Q: The target is large ribosomal subunit protein uL22 from Spirochaetota.

Target sequence: MEAKKGYKAFAKNLPMSPFKIRPIADNIRRKPYSEAIAILENLPNKGAKFLKKVIQSAAANALNQNNMLDEDSLYIKELMVDGGPIQKRMWPRSRGRADRLLKRSSHISVVVEEIGAGE

Starting nanobody, numbered sequentially: QVQLQESGGGLVQAGGSLRLSCVASGRPLSELVNVWFRQAPGKERKFVAAIWRSWIRYAESVKGRFTISRDNAKNTVHLQMNSLKPEDTAVYYCHSLDLDTHEHYWGKGTQVTVSS

Folding the sequences together gives this model.
Amino acid sequence: MEAKKGYKAFAKNLPMSPFKIRPIADNIRRKPYSEAIAILENLPNKGAKFLKKVIQSAAANALNQNNMLDEDSLYIKELMVDGGPIQKRMWPRSRGRADRLLKRSSHISVVVEEIGAGE
Amino acid sequence: QVQLQESGGGLVQAGGSLRLSCVASGRPLSELVNVWFRQAPGKERKFVAAIWRSWIRYAESVKGRFTISRDNAKNTVHLQMNSLKPEDTAVYYCHSLDLDTHEHYWGKGTQVTVSS
Repeated sequence: MEAKKGYKAFAKNLPMSPFKIRPIADNIRRKPYSEAIAILENLPNKGAKFLKKVIQSAAANALNQNNMLDEDSLYIKELMVDGGPIQKRMWPRSRGRADRLLKRSSHISVVVEEIGAGE
Repeated sequence: QVQLQESGGGLVQAGGSLRLSCVASGRPLSELVNVWFRQAPGKERKFVAAIWRSWIRYAESVKGRFTISRDNAKNTVHLQMNSLKPEDTAVYYCHSLDLDTHEHYWGKGTQVTVSS
């Protein structure tokens, strides 16, 4: 068995809107692994932290399945950000008012692949 | 279609230097990730170095001794190998990856032998 295939990771129900994560994902999609991580480490927001964790999990899965891999030989083959469940919340505002807020969630899936996998 | 041809391999004594070249045809190498792998007899192929735009990475075993570079005018990737050790003995392969299409291209390899 084992034609080449990517190494995967998935995060469900992240407490952040996919609209906030997708622009970050677009910037790192289809890059070498270490470049994507470097970009994410320079971004201070939670969306970058979520993406970093999922991508690092995929790389860890790769190293666990093949301990001869070098992490610097991985690239991001696929990166998808989907909408998850939406929750309605009451949010207090100043001046004694409360608003209804939509609490969106996200799912992130990632596939990393070895740069040399296409033989 | 991309065709890759390595050159510059040979026999060298420990402590010596070699410069490998990989010439490409079909597409500019500047559009691709350009990678050197090596394979010692009876071992799996291992990552050595990669270059993509300004991103450059080395395997830990070669850091400080090997330098990867690209000459866009000649559509060539180089691997400068200094302070060579017998452990560096292997067939060295040039590899290119299109990050958008996931297409992979391989050269046929060049033998590097480091004697003591």

A: All structures and binding effects here are predicted by computation, not measured.

Q: What does L97F do in the nanobody's CDR3?

A: Predicted affinity falls sharply. Leu97 rests against the target's Tyr75 and Ile115, and the mutant has no reliable placement. A rigid ring may fit poorly between those side chains.

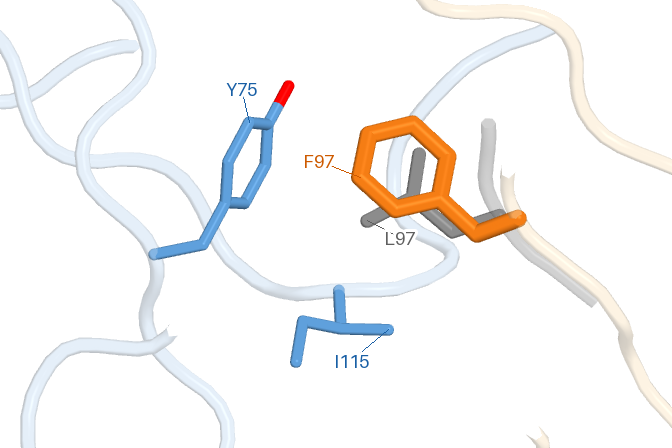
L97F beside target Tyr75 and Ile115, with the old side chain gray, the new one orange and the target's residues blue. In every panel, a dashed line is a polar contact in that particular model; only those that persist from model to model count as bonds in the text.

Q: And L99Y, in the same loop?

A: It is predicted to be very damaging. Leu99 lies against the target's Arg30, Lys31 and Tyr75. With tyrosine, no convincing complex emerges, perhaps because the larger side chain crowds this spot.

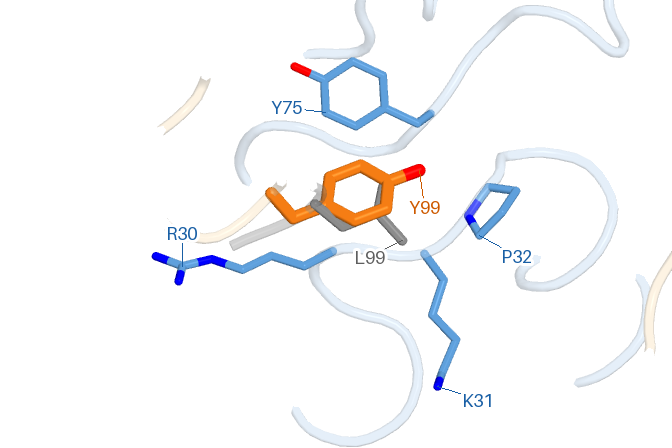
L99Y, laid onto the earlier pose, with target Arg30, Lys31, Pro32 and Tyr75.

Q: How does H102M, also in CDR3, fare?

A: This mutant is predicted to bind worse. His102 touches the target's Lys77 and hydrogen-bonds to its backbone. Methionine has neither a ring nor a good hydrogen-bonding group, which may explain why its binding mode is uncertain.

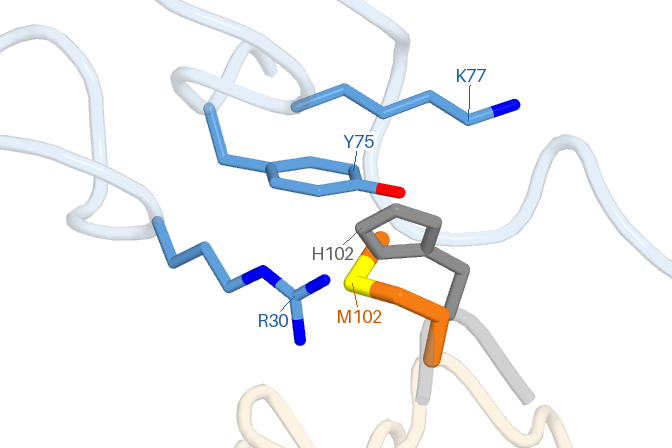
H102M near target Arg30, Tyr75 and Lys77.

Q: What about H104M, further along CDR3?

A: It is predicted to be tolerated, with little change, and is not carried forward. His104 hydrogen-bonds to the backbone of target Ile115 and touches Ala117 and Gly118 in the C-terminal tail. Methionine instead lies along Gly116 and Gly118. Binder His95 also loses its hydrogen bond to Ile115, while Leu99 reaches target Pro32, so gains and losses may cancel.

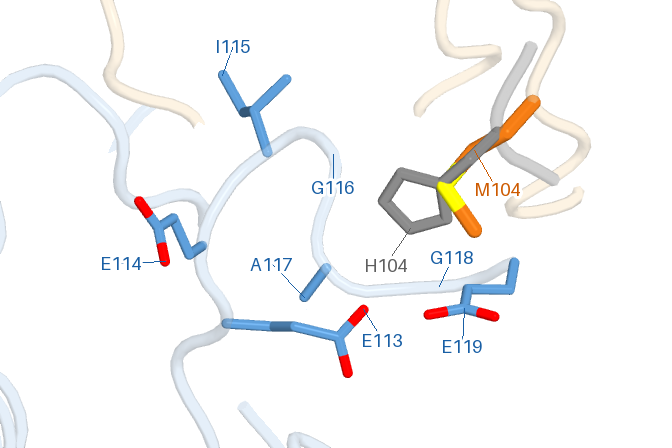
H104M alongside target residues Glu113 to Glu119.

Q: What happens with W52Y+H102D, in CDR2 and CDR3?

A: Predicted affinity is much lower. Binder Trp52 covers target Lys31 and Pro32, and His102 engages target Lys77, but the mutant cannot be placed with confidence. Tyrosine offers less surface and aspartate a shorter reach; either substitution, or both, could be responsible.

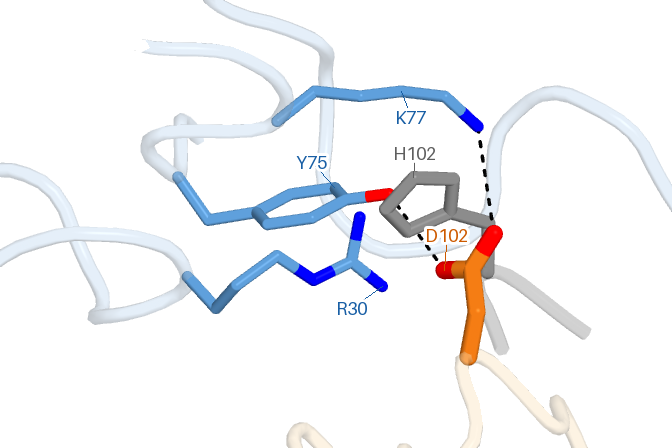
H102D near target Arg30, Tyr75 and Lys77.

Q: What is the effect of H104Y?

A: Predicted affinity falls. Histidine's hydrogen bond to target Ile115 gives way to an unresolved binding mode. Since methionine is tolerated without that bond, the bulky ring is the likelier problem.

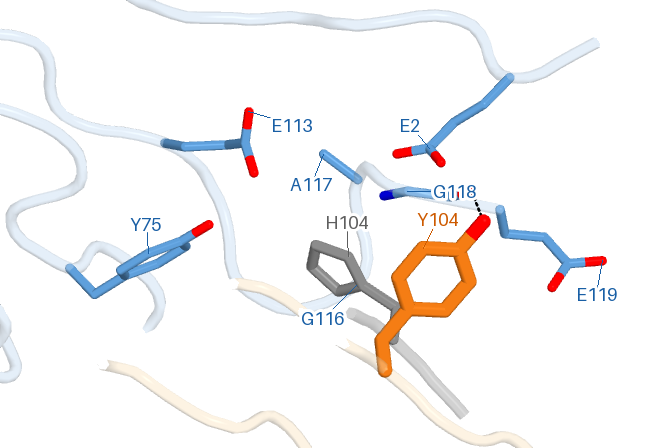
H104Y with target Tyr75, Glu113 and Gly116 to Glu119.

Q: And Y58L+L97V, in CDR2 and CDR3?

A: The pair is predicted to bind far worse, and no dependable complex forms. Binder Tyr58 only grazes target Asp72, whereas Leu97 sits against target Tyr75 and Ile115. Valine may be too short there, but the effects cannot be separated.

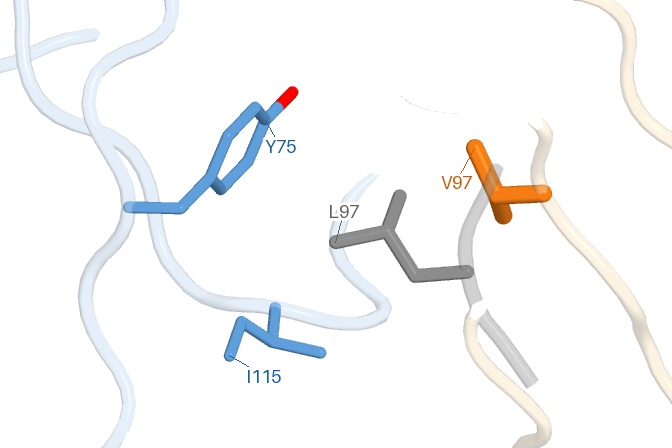
L97V beside target Tyr75 and Ile115.

Q: What does V33I+H104Q do, in CDR1 and CDR3?

A: It is predicted to be highly advantageous and becomes the running best. Binder Val33 skims target Ile115, and the larger isoleucine also brushes Pro32. Gln104 hydrogen-bonds to the backbone of target Ala117 instead of Ile115, while binder His95 loses its hold on Ile115. These shifts do not readily explain so large a gain, and neither substitution can be credited alone.

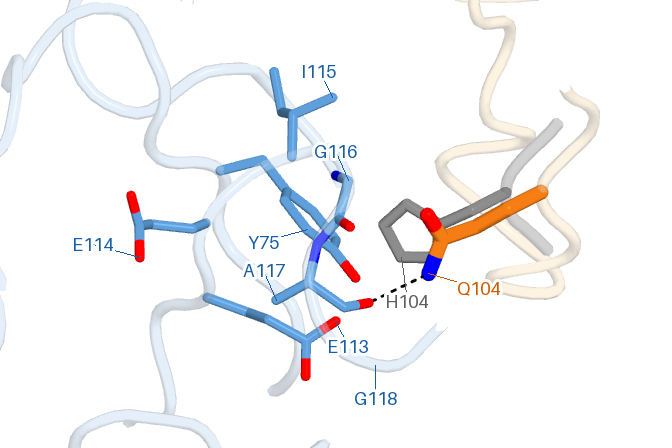
H104Q with target Tyr75 and Glu113 to Gly118.

Q: On that background, what about Q104S?

A: Predicted affinity is about the same, so Gln104 stays. Serine gives up the hydrogen bond to target Ala117 and only just reaches Glu119. That bond therefore seems dispensable.

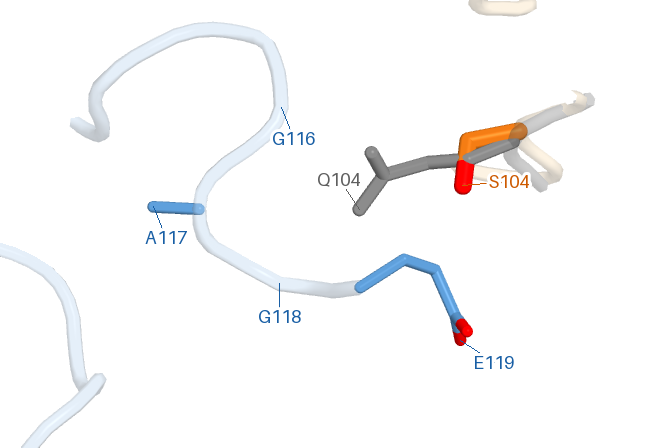
Q104S beside target Gly116 to Glu119.

Q: And Q104T?

A: Predicted affinity is lower. Like serine, threonine loses the bond to target Ala117 and grazes Glu119, but framework Phe47 also loses contact with target Asp72. The extra methyl group may subtly shift the binder, though the contacts leave this unsettled.

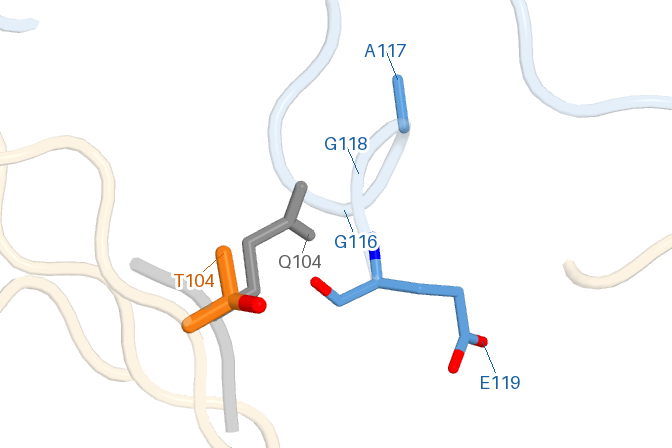
Q104T beside target Gly116 to Glu119.

Q: How does L99V fare?

A: It is predicted to be severely damaging. Leucine reaches the target's Arg30, Lys31 and Tyr75, whereas the valine mutant finds no credible arrangement. With tyrosine also disfavored, this site appears to select for shape as well as hydrophobicity.

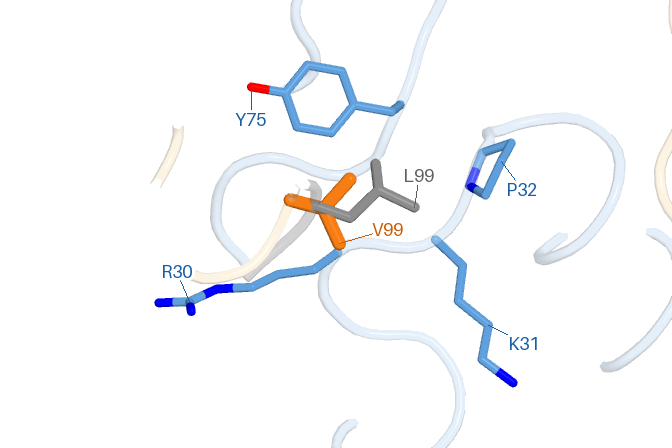
L99V among target Arg30, Lys31, Pro32 and Tyr75.

Q: What happens with L97R?

A: Predicted affinity rises, making this the running best. Arginine keeps leucine's contacts with target Tyr75 and Ile115, and adds a salt bridge to Glu113 and hydrogen bonds to Tyr75 and the backbone of Ile115 and Ala117. Its flexible stem plausibly fits where phenylalanine's ring does not, delivering a charged tip to polar partners.

Elsewhere, binder His95 regains Ile115 and Lys46 meets target Met68, although Phe37 loses Ile115. Binder Arg53 also no longer sits near the like charge of target Lys31.

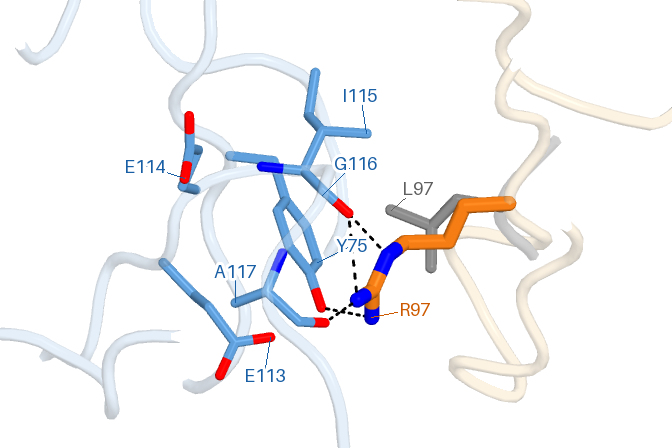
L97R with target Tyr75 and Glu113 to Ala117.

Q: What does W55Y do in CDR2?

A: This mutant is predicted to bind much worse. Trp55 lies over target Pro32 and Glu35 and hydrogen-bonds to Ser34, where a loop meets a helix. Tyrosine yields no trustworthy placement, suggesting that its smaller ring and differently positioned donor cannot do the same job.

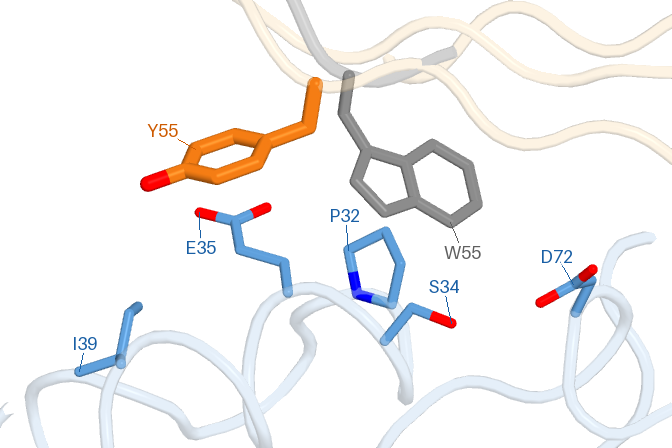
W55Y near target Pro32, Ser34, Glu35, Ile39 and Asp72.

Q: And Y58F?

A: It is predicted to be tolerated, without a gain, so Tyr58 remains. Both rings make only glancing contact with target Asp72, and the hydroxyl seems to matter little. Binder Trp55 loses contact with target Glu35 at no evident cost.

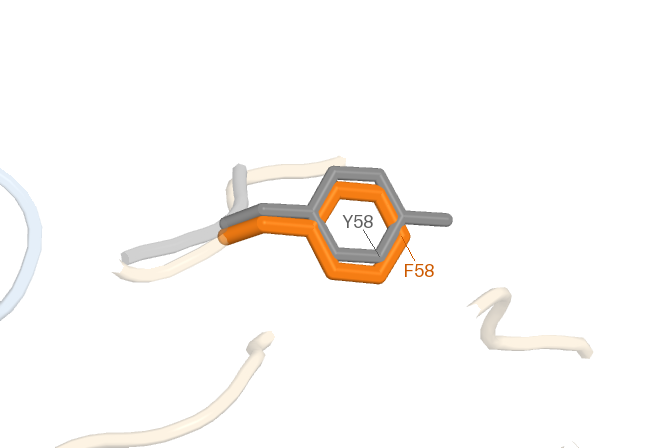
Y58F, with no target residue close enough to be drawn.

Q: What does L99Y do now that Arg97 is present?

A: Again, predicted affinity drops steeply. Leu99 now nestles against target Pro32 and Tyr75, and with tyrosine the binding mode is still undefined. The apparent size limit holds on both backgrounds.

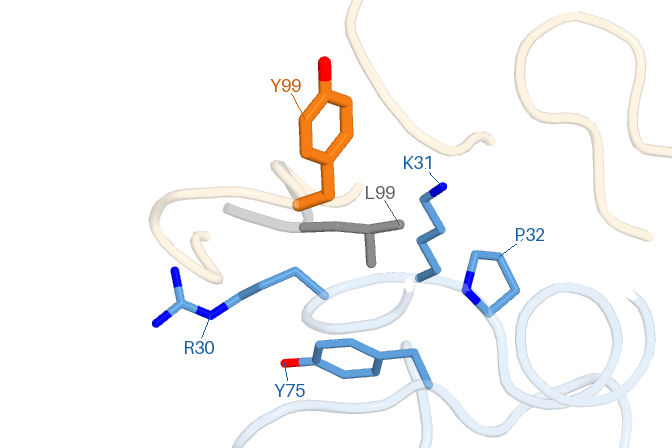
L99Y, overlaid on the earlier pose, with target Arg30, Lys31, Pro32 and Tyr75.

Q: What about I33V+L99E?

A: The combination is predicted to be very damaging, and the modelled complex is unreliable. Binder Ile33 now rests against target Ile115, and valine shortens it. Glutamate puts a charge where Leu99 meets the rings of target Pro32 and Tyr75. Both could weaken nonpolar contact, in unknown shares.

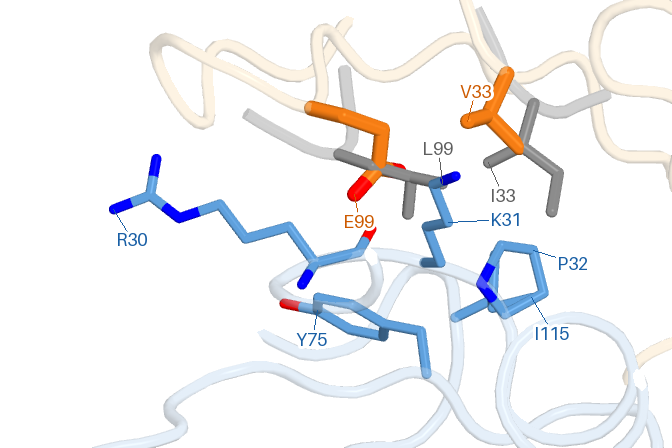
I33V+L99E with target Arg30, Lys31, Pro32, Tyr75 and Ile115.

Q: And R57H+L99E?

A: Predicted affinity is far lower, with no settled binding mode. In CDR2, Arg57 forms a salt bridge with target Asp72 and a hydrogen bond to Ser34, which a shorter, mostly neutral histidine would struggle to keep. However, L99E appears in both this mutant and the previous one and could account for the loss by itself.

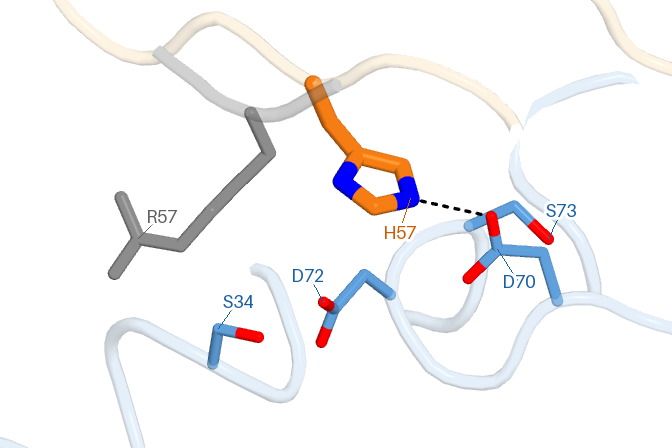
R57H near target Ser34, Asp70, Asp72 and Ser73.

Q: How does H102Y fare?

A: It is predicted to bind better and takes over as the running best. On this background, His102 touches target Tyr75 and Lys77 and hydrogen-bonds to Tyr75. Tyrosine touches both, extends to Arg30 and hydrogen-bonds to the Lys77 backbone instead. A broad ring with a polar tip seems to suit these long side chains, consistent with methionine's poorer result. Binder Arg45 also gains a hydrogen bond to the backbone of target Gly116, while Arg97 no longer leans against Tyr75.

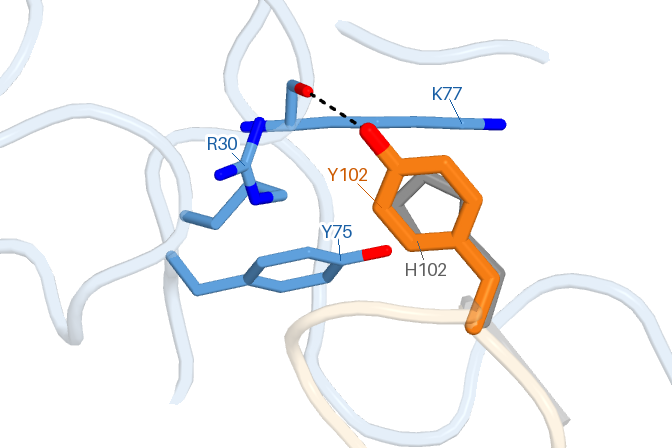
H102Y with target Arg30, Tyr75 and Lys77.

Q: What happens with W55L+D100Q, in CDR2 and CDR3?

A: Predicted affinity falls substantially, and the mutant's position on the target is unclear. Leucine lacks Trp55's broad face for target Pro32 and Glu35 and its donor for Ser34, while binder Asp100 only brushes target Arg30. Given the W55Y result, losing tryptophan is the likelier cause, though D100Q may contribute.

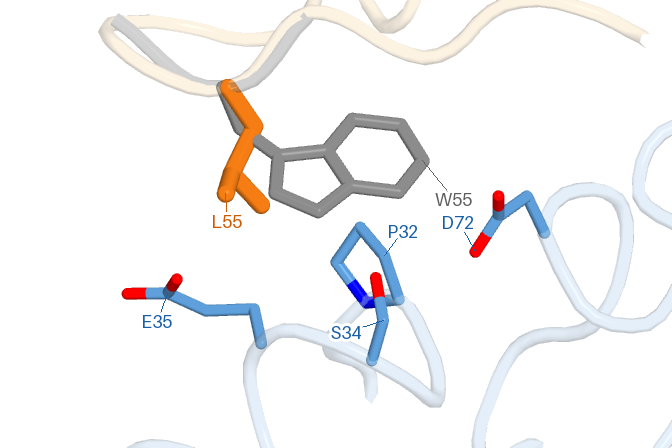
W55L, laid onto the earlier pose, with target Pro32, Ser34, Glu35 and Asp72.

Q: Which design is best overall?

A: The one carrying V33I+L97R+H102Y+H104Q. It is predicted to bind far better than the starting nanobody, with a confidently modelled interface.

Its sequence is: QVQLQESGGGLVQAGGSLRLSCVASGRPLSELINVWFRQAPGKERKFVAAIWRSWIRYAESVKGRFTISRDNAKNTVHLQMNSLKPEDTAVYYCHSRDLDTYEQYWGKGTQVTVSS

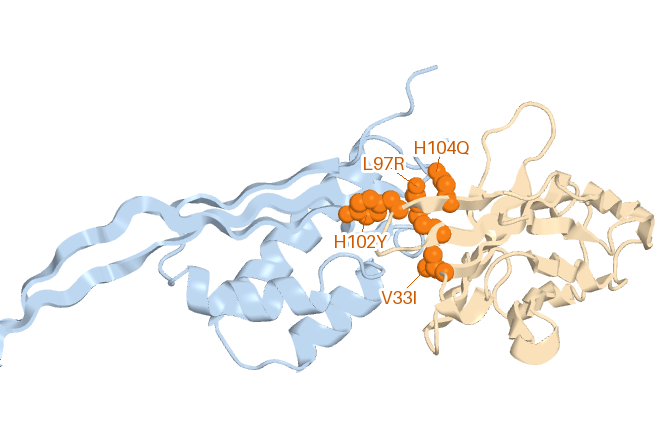
The whole final complex, with the target pale blue, the binder pale orange and side chains that differ from the start as orange spheres.

Q: What does this target want from a binder?

A: In CDR3, the predictions favor a long, flexible, positive side chain at 97, where arginine reaches target Glu113 and the tail's backbone. They favor leucine at 99, against target Pro32 and Tyr75, and a polar aromatic at 102, where tyrosine spans target Arg30, Tyr75 and Lys77. Position 104 is more permissive: serine matches glutamine, and methionine matches histidine.

In CDR2, they favor tryptophan at 55, over target Pro32, Ser34 and Glu35. Binder Trp52, against target Lys31 and Pro32, and Arg57, paired with target Asp72, also look worth keeping, though neither is changed alone. Position 58 accepts tyrosine or phenylalanine.

Binder Ile33, Val35 and His95 surround target Ile115, with isoleucine favored only as part of a pair with Gln104. The framework helps too: Phe37, Arg45 and Trp106 meet target Gly116, while Lys46 and Phe47 cover the target loop from Met68 to Ser73.

The predictions argue against phenylalanine at 97, tyrosine or valine at 99, methionine at 102, tyrosine or threonine at 104, and smaller replacements for Trp55. Glutamate at 99 also looks unfavorable, although it appears only alongside other substitutions.